A binder for this thioesterase domain-containing protein from Planctomycetota faces a mixed chemical problem. The site combines a strand, whose backbone can accept and donate hydrogen bonds, with greasy helical side chains and scattered charges. A 65-residue minibinder has to cover nonpolar surface without leaving buried polar groups unpaired.

Target sequence: MYHYQTTIRLHQTDAAGVVFFSHLFVIAHDAYESFLESRLPLNAVLSDGKYIIPIVRAQADYLLPLALSEKICVELSLDQIGESSFSLNYIVKNSNMESAARLKTTHAIRLKKNQEKVPVPDSVKNALEALH

Starting binder: SDFYLEVDARLLYRDEDGNVYRVHLEFRVYYDGRVEMVEDARDEDGEPVRVNVPVDYDDLRVLFN

Predicted complex (target, then binder):
């Protein structure tokens, strides 16, 4: 499991001072990116121009509101690795360590040049296995 | 050309009287920037509800990289 800590910023909140749900997907993506960069230089995968790794499905259950300036923790774990895709689970903990949201994202591996689905590269699989 | 991110979210909605309840949203974000609601928002019983959820779907473009 990977832990990503951040603080809720003003631009992530609505007029009532709580997080817009769409921004929570961006926060989850930041956690995923932080993890993957710690195991596999993301620029080495993307900067050689070979792959893109788009999210193709996202699910979220919002359980408790998250307020401006609240310190949160995103707990990232591996759901599964498919042939050309992988899925990640996210538990967002509030400042009291209560589960405020649960998310799941499904990522596809595609060639950058033609967007064709391709198998998950071994370097990516090895990185993702660190989430056990 | 019709590639998209499918989003399925259950969120807390506060109405104008301050009441908080859960709604279910399903929408698609296309690679070309279009956003399409799959169906009307639904309450916990699955019934359609009208909600004003101000969402800037352009912020979701980062998810395609």
């Amino acid at each position: 499991m990977y832990h990503y800590q951040t603080t809720i910023r003003l631009h992530q909140t609505d007029a009532a001072g709580v997080v817009f749900f769409s921004h929570l997907f961006v926060i989850a993506h930041d956690a995923y990116e932080s993890f993957l960069e710690s195991r596999l230089p993301l620029n080495a995968v993307l900067s050689d121009g070979k792959y893109i790794i788009p999210i193709v499905r996202a699910q979220a259950d919002y359980l408790l509101p998250l307020a401006l300036s609240e310190k949160i923790c995103v707990e990232l774990s591996l759901d599964q690795i498919g042939e050309s895709s992988f899925s990640l689970n996210y538990i967002v903990k509030n400042s009291n360590m209560e589960s405020a949201a649960r998310l799941k994202t499904t990522h596809a591996i595609r060639l950058k040049k033609n967007q064709e689905k391709v198998p998950v590269p071994d370097s990516v699989k090895n990185a993702l296995e660190a989430l056990h | 050309s019709d590639f998209y991110l499918e989003v399925d979210a259950r969120l807390l909605y506060r109405d104008e009287d301050g009441n908080v309840y859960r709604v279910h949203l399903e929408f698609r974000v296309y690679y070309d920037g279009r956003v399409e609601m799959v169906e009307d928002a639904r309450d916990e019983d699955g019934e359609p509800v009208r909600v004003n959820v101000p969402v800037d779907y352009d912020d979701l473009r980062v998810l395609f990289n």

All structures and binding outcomes here come from computation, not measurement. Each trial mutates the parent, meaning the best design so far.

## Trial 1

Do D8Q and L11F help, hurt, or make no difference? Prediction: they help greatly, and this becomes the parent.

Both lie on the binder's first strand. Q8 keeps the backbone hydrogen bonds to target A58 and A60 and adds contact with target Q59. F11, like leucine, meets target F21 and Y62, where a ring may fit better. Either mutation could be responsible.

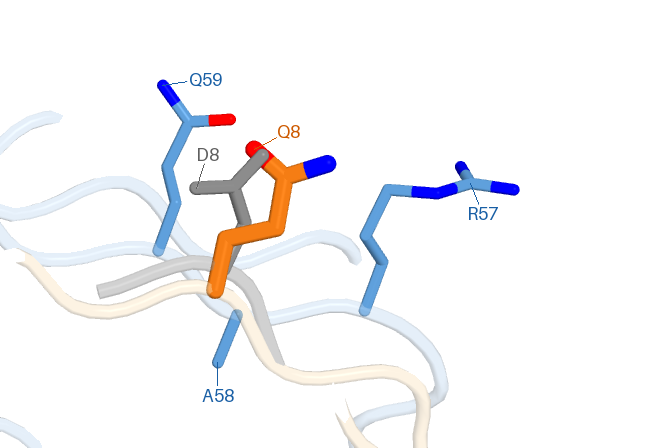
D8Q beside target R57, A58 and Q59, with the old side chain gray, the new one orange and target residues blue. Each close-up shows one of several predicted models, with close polar atoms joined by dashes; only those that persist from model to model count as bonds in the text.

## Trial 2

Would the F3H variant outcompete the parent? Prediction: yes, plausibly, and it is carried forward.

In this binder loop, phenylalanine rests against target R110 and Q115. Histidine instead hydrogen-bonds to R110, suggesting that a polar partner suits this polar corner.

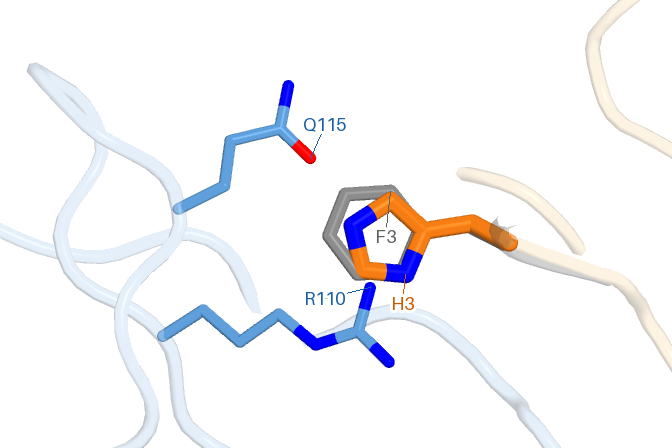
F3H with target R110 and Q115.

## Trial 3

Does the binder bind better with Y4V and L63N? Prediction: no, worse.

Strand position 4 only grazes the target either way. In the binder's helix, L63 nestles against target F25, H29 and I55 and hydrogen-bonds to the I55 backbone. N63 meets target V26 instead, while binder F64 takes over some vacated contacts. Losing the leucine is the likelier cause.

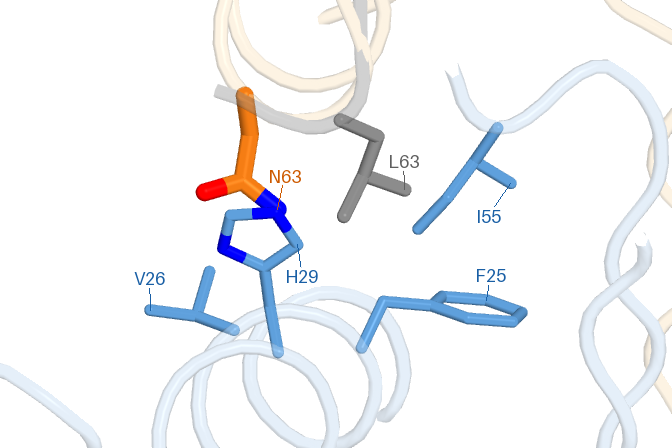
L63N with target F25, V26, H29 and I55.

## Trial 4

What word sums up binding with H3R, A9Y, R10K and D59K? Prediction: decline, and a large one.

On the first strand, A9 fits against target F21 and F25. Tyrosine loses F25 and reaches target L24, A60 and Y62, perhaps crowding the interface, as binder F11 loses target F21. K10 drops the salt bridge to target D61, K59 loses a hydrogen bond to target S22, and R3 shifts its hydrogen bond from target R110 to Q115.

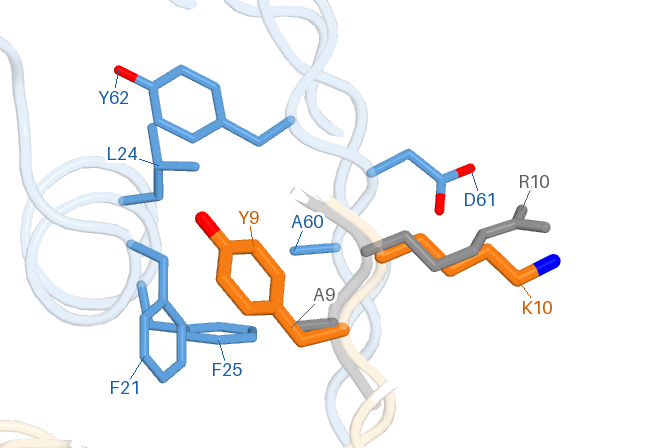
A9Y and R10K with target F21, L24, F25, A60, D61 and Y62.

## Trial 5

After H3R, Q8E, L25M and E39Q, is binding more or less avid? Prediction: more avid, it seems, so all four are kept.

R3 hydrogen-bonds to target Q115, despite sitting near the like charge of target R110. E8 preserves the backbone pairing, M25 in the second strand still touches target F21, and position 39 stays off the interface. The contacts single out no cause.

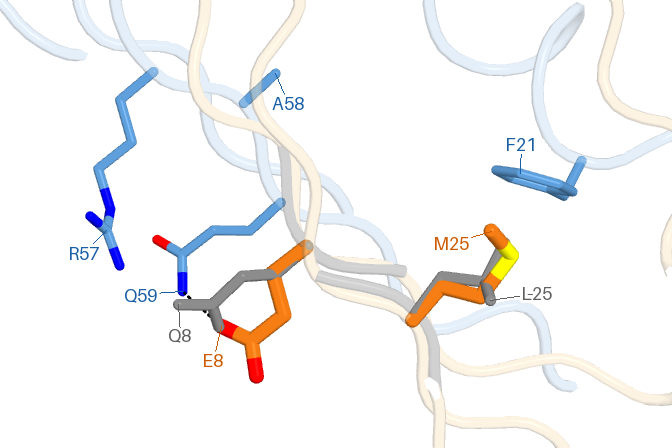
Q8E and L25M with target F21, R57, A58 and Q59.

## Trial 6

Do L5V, A9I and L63Y improve recognition of the target? Prediction: no, it worsens sharply.

On the first strand, V5 loses target R57, and I9 exchanges target F25 for A60. Y63 leaves the leucine's niche for target S22, H23 and V26. Binder L60 also loses contacts, suggesting a displaced helix.

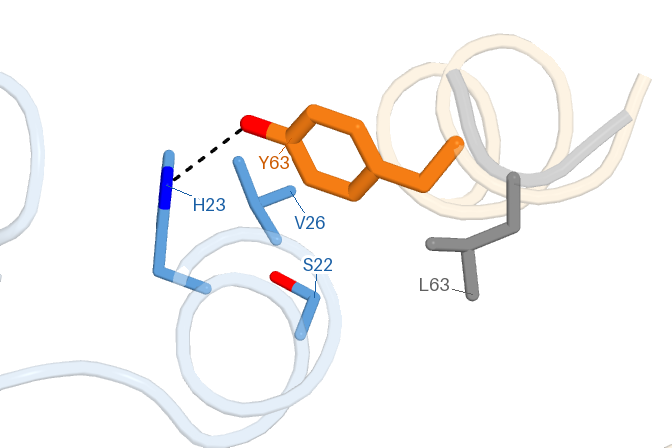
L63Y near target S22, H23 and V26, with the old binder laid onto the new pose.

## Trial 7

Is R42L helpful, harmful or neutral? Prediction: neutral, so the parent stays.

Neither side chain at this third-strand position makes lasting contact with the target, which probably explains the indifference.

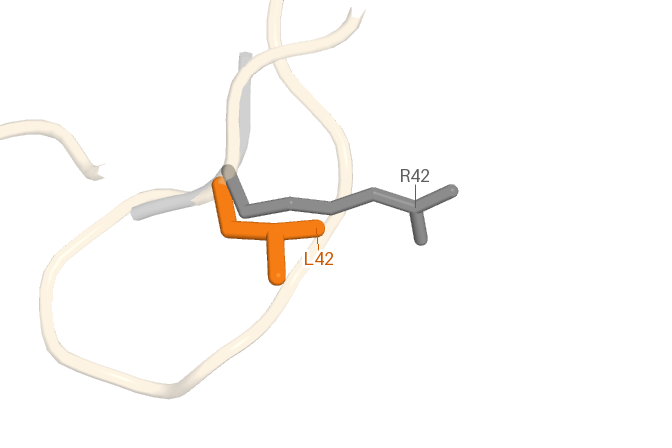
R42L, with no target residue close enough to draw.

## Trial 8

Would a variant with R10K and F64L outcompete the parent? Prediction: plausibly not; they look evenly matched, and the parent stays.

K10 keeps its backbone bonds to target A60 and Y62 but loses the salt bridge to D61. Helix position 64 gives up only a glancing touch on target P54. The bridge may be dispensable, or offset by a new one between binder E8 and target R57.

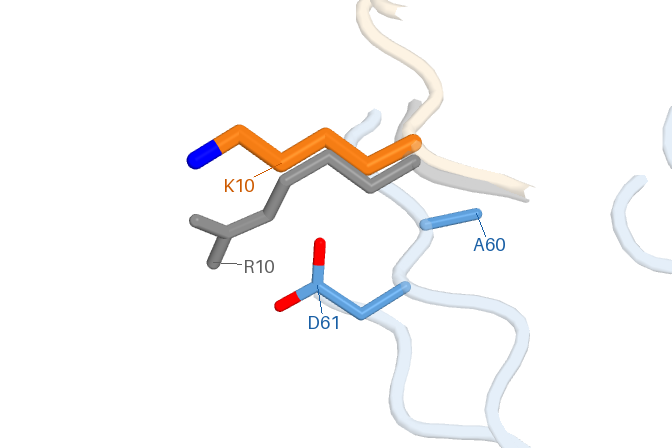
R10K with target A60 and D61.

## Trial 9

Is binding better with V7T, E8F, F11L and L63E? Prediction: no, far worse.

No reliable bound arrangement emerges, so the new contacts are unknown. In the parent, V7 and L63 both cover target F25, and making them polar plausibly costs a great deal. The mutations at 8 and 11 may contribute too.

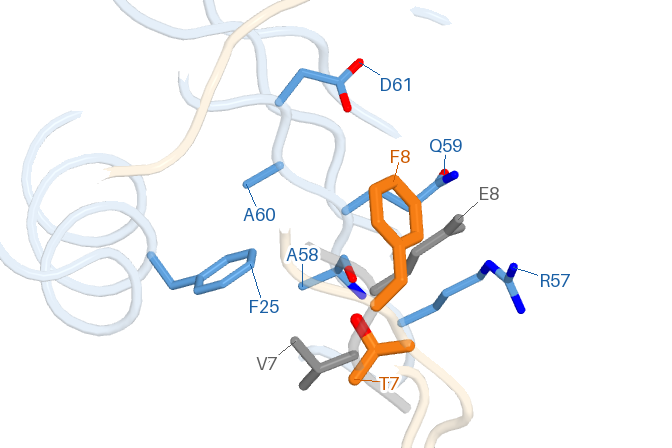
E8F and V7T laid onto the parent's pose, near target F25 and R57 through D61.

## Trial 10

What word describes binding with V53A and N65L? Prediction: decline.

In a binder loop, V53 leans on target F20, which alanine no longer reaches. Neighbouring binder V55 loses F20 as well. The terminal residue only brushes the target before and after, so the uncovered ring seems the likelier explanation.

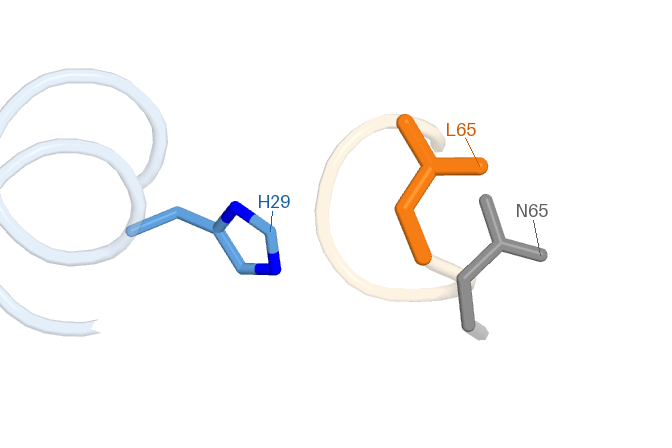
N65L with target H29.

## Trial 11

Do V7K and F64M make binding more or less avid? Prediction: much less avid, it seems.

K7 still lies against target F25, but brings a charge to a greasy surface, and binder V53 and V55 lose target F20. M64 makes no lasting contact. Since position 64 tolerates leucine in trial 8, suspicion falls on the lysine.

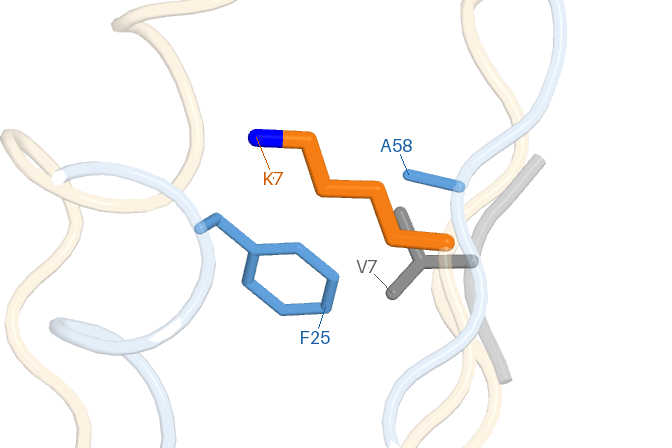
V7K with target F25 and A58.

## Trial 12

Does recognition improve with L5V, E8D, F11G and L63F? Prediction: no, it worsens greatly.

Glycine leaves target F21 and Y62 almost untouched by position 11, and binder A9 and F27 also lose F21. V5 gives up target R57, F63 trades target H29 for A58, and D8 keeps the backbone bonds. Poorer coverage of the aromatic patch may dominate.

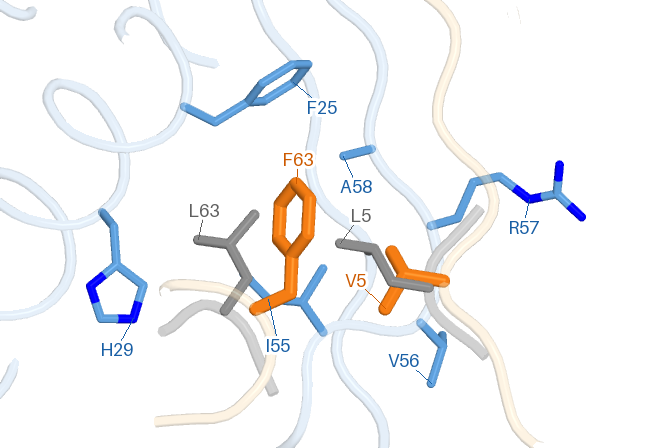
L63F and L5V with target F25, H29 and I55 through A58.

## Trial 13

Do E16P, V38R and D56N help, hurt, or change nothing? Prediction: they help, giving a new parent.

Loop position 16 and strand position 38 stay off the interface, and loop residue N56 only skims target S22. Elsewhere, binder Y13 regains target F20 while other contacts come and go. The contacts do not clearly explain the gain.

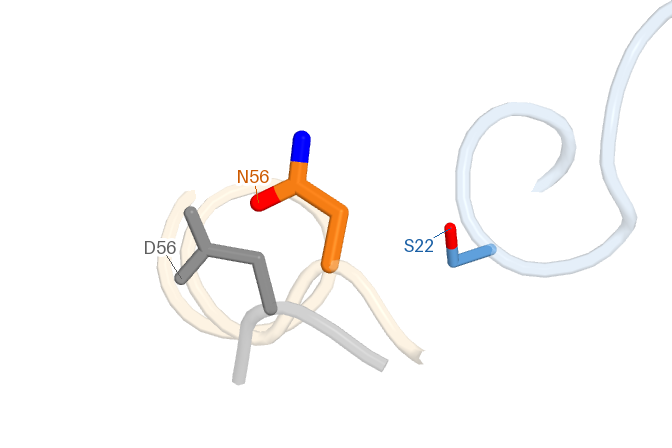
D56N with target S22.

## Trial 14

Would a variant with R3D, F11I, V62E and N65I outcompete the parent? Prediction: no, plausibly it would lose.

D3 loses the hydrogen bond to target Q115. In the helix, V62 covers target V26 and H29, whereas charged E62 scarcely reaches V26. I11 retains target F21 and Y62, and I65 sits clear. Several losses may add up.

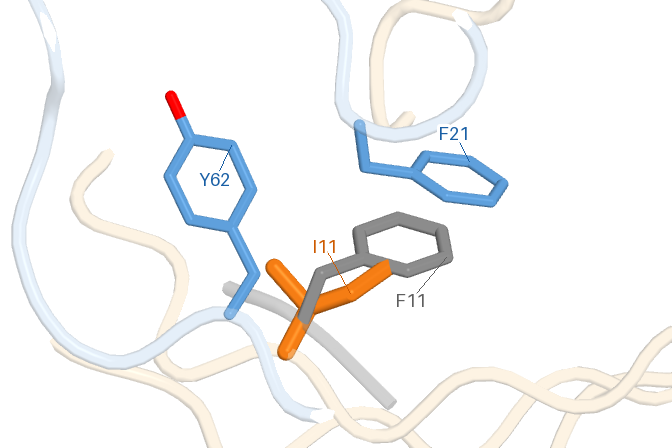
F11I with target F21 and Y62.

## Trial 15

Does the binder bind better with R10K, N56T, L63Y and N65H? Prediction: no, much worse.

Y63 keeps the leucine's neighbours this time and hydrogen-bonds to the backbone of target F25, while H65 bonds to target H29. K10 loses its salt bridge, and T56 makes no lasting contact. New hydrogen bonds are no guarantee of improvement, and tyrosine may fit poorly here.

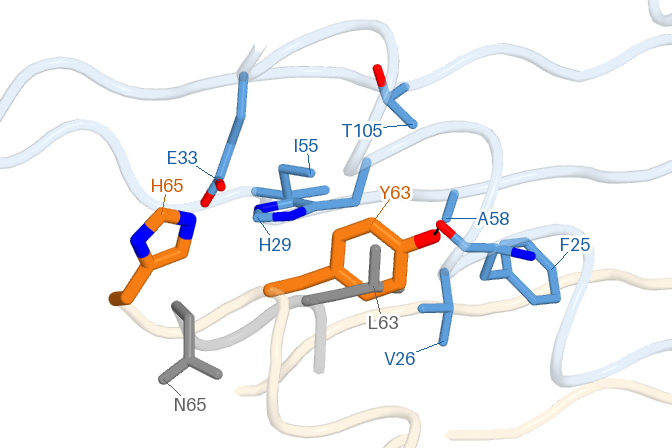
L63Y and N65H with target F25, H29, I55 and nearby residues.

## Trial 16

What word captures binding with E8N, A9M and F11A? Prediction: decline, a steep one.

M9 reaches the same target residues as tyrosine does in trial 4, again losing F25. A11 loses target Y62, and N8 loses target Q59. Binder E6 also drops a backbone bond to target V56, hinting that bulk at 9 disturbs the strand pairing.

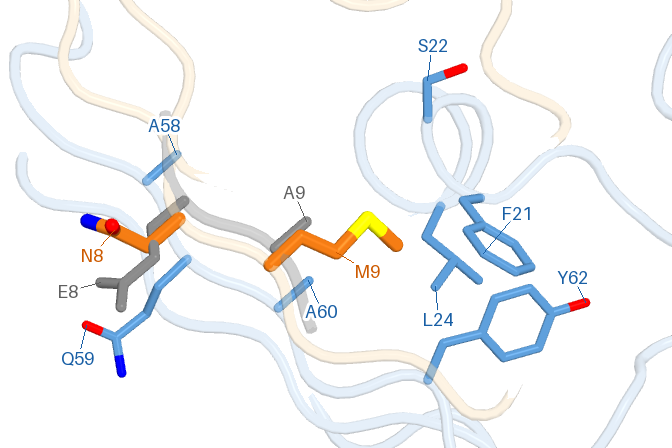
E8N and A9M with target F21, L24, Q59, A60 and Y62 among the residues drawn.

## Trial 17

After E6L, Y13W, E47R and V62S, is binding more or less avid? Prediction: far less avid, apparently.

L6 keeps its backbone bonds but cannot form the salt bridge to target R57. W13 loses target F20, S62 largely releases target V26 and H29, and loop position 47 stays off the interface. The blame cannot be divided.

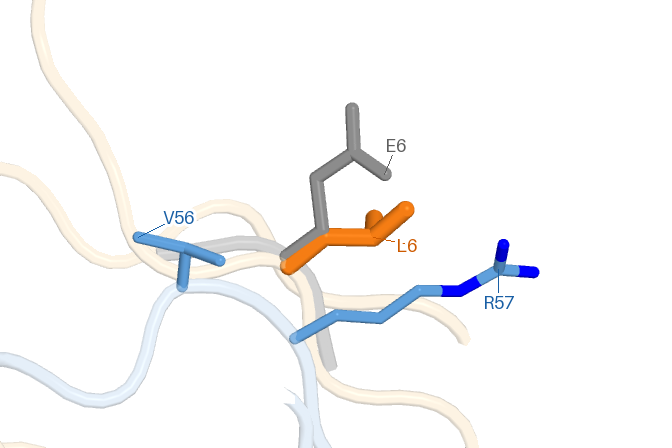
E6L with target V56 and R57.

## What the predictions favor

The best design comes from trial 13 and is predicted to bind far better than the start, with a confidently modelled interface. It carries F3R, D8E, L11F, E16P, L25M, V38R, E39Q and D56N.

Final binder: SDRYLEVEARFLYRDPDGNVYRVHMEFRVYYDGRVEMRQDARDEDGEPVRVNVPVNYDDLRVLFN

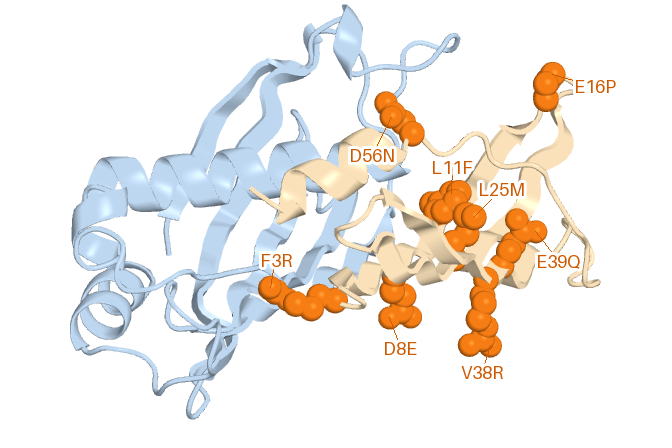
The final complex, with the target pale blue, the binder pale orange and side chains that differ from the start as orange spheres.

The predictions favor a binder strand whose positions 6, 8 and 10 pair with the backbone of target V56, A58, A60 and Y62. Glutamate at 6 complements target R57, while arginine at 10 appears replaceable by lysine. Position 3 does well with histidine or arginine near target R110 and Q115.

Around that strand, they favor nonpolar cover for target F20, F21, F25, V26 and I55: leucine at binder positions 5 and 63, valine at 7, 53 and 62, a small alanine at 9 and phenylalanine at 11. Most of these preferences are inferred from combined mutations. The patterns to avoid are bulk at 9, polarity at 7 or 62, a tiny residue at 11, and polar or aromatic replacements for L63.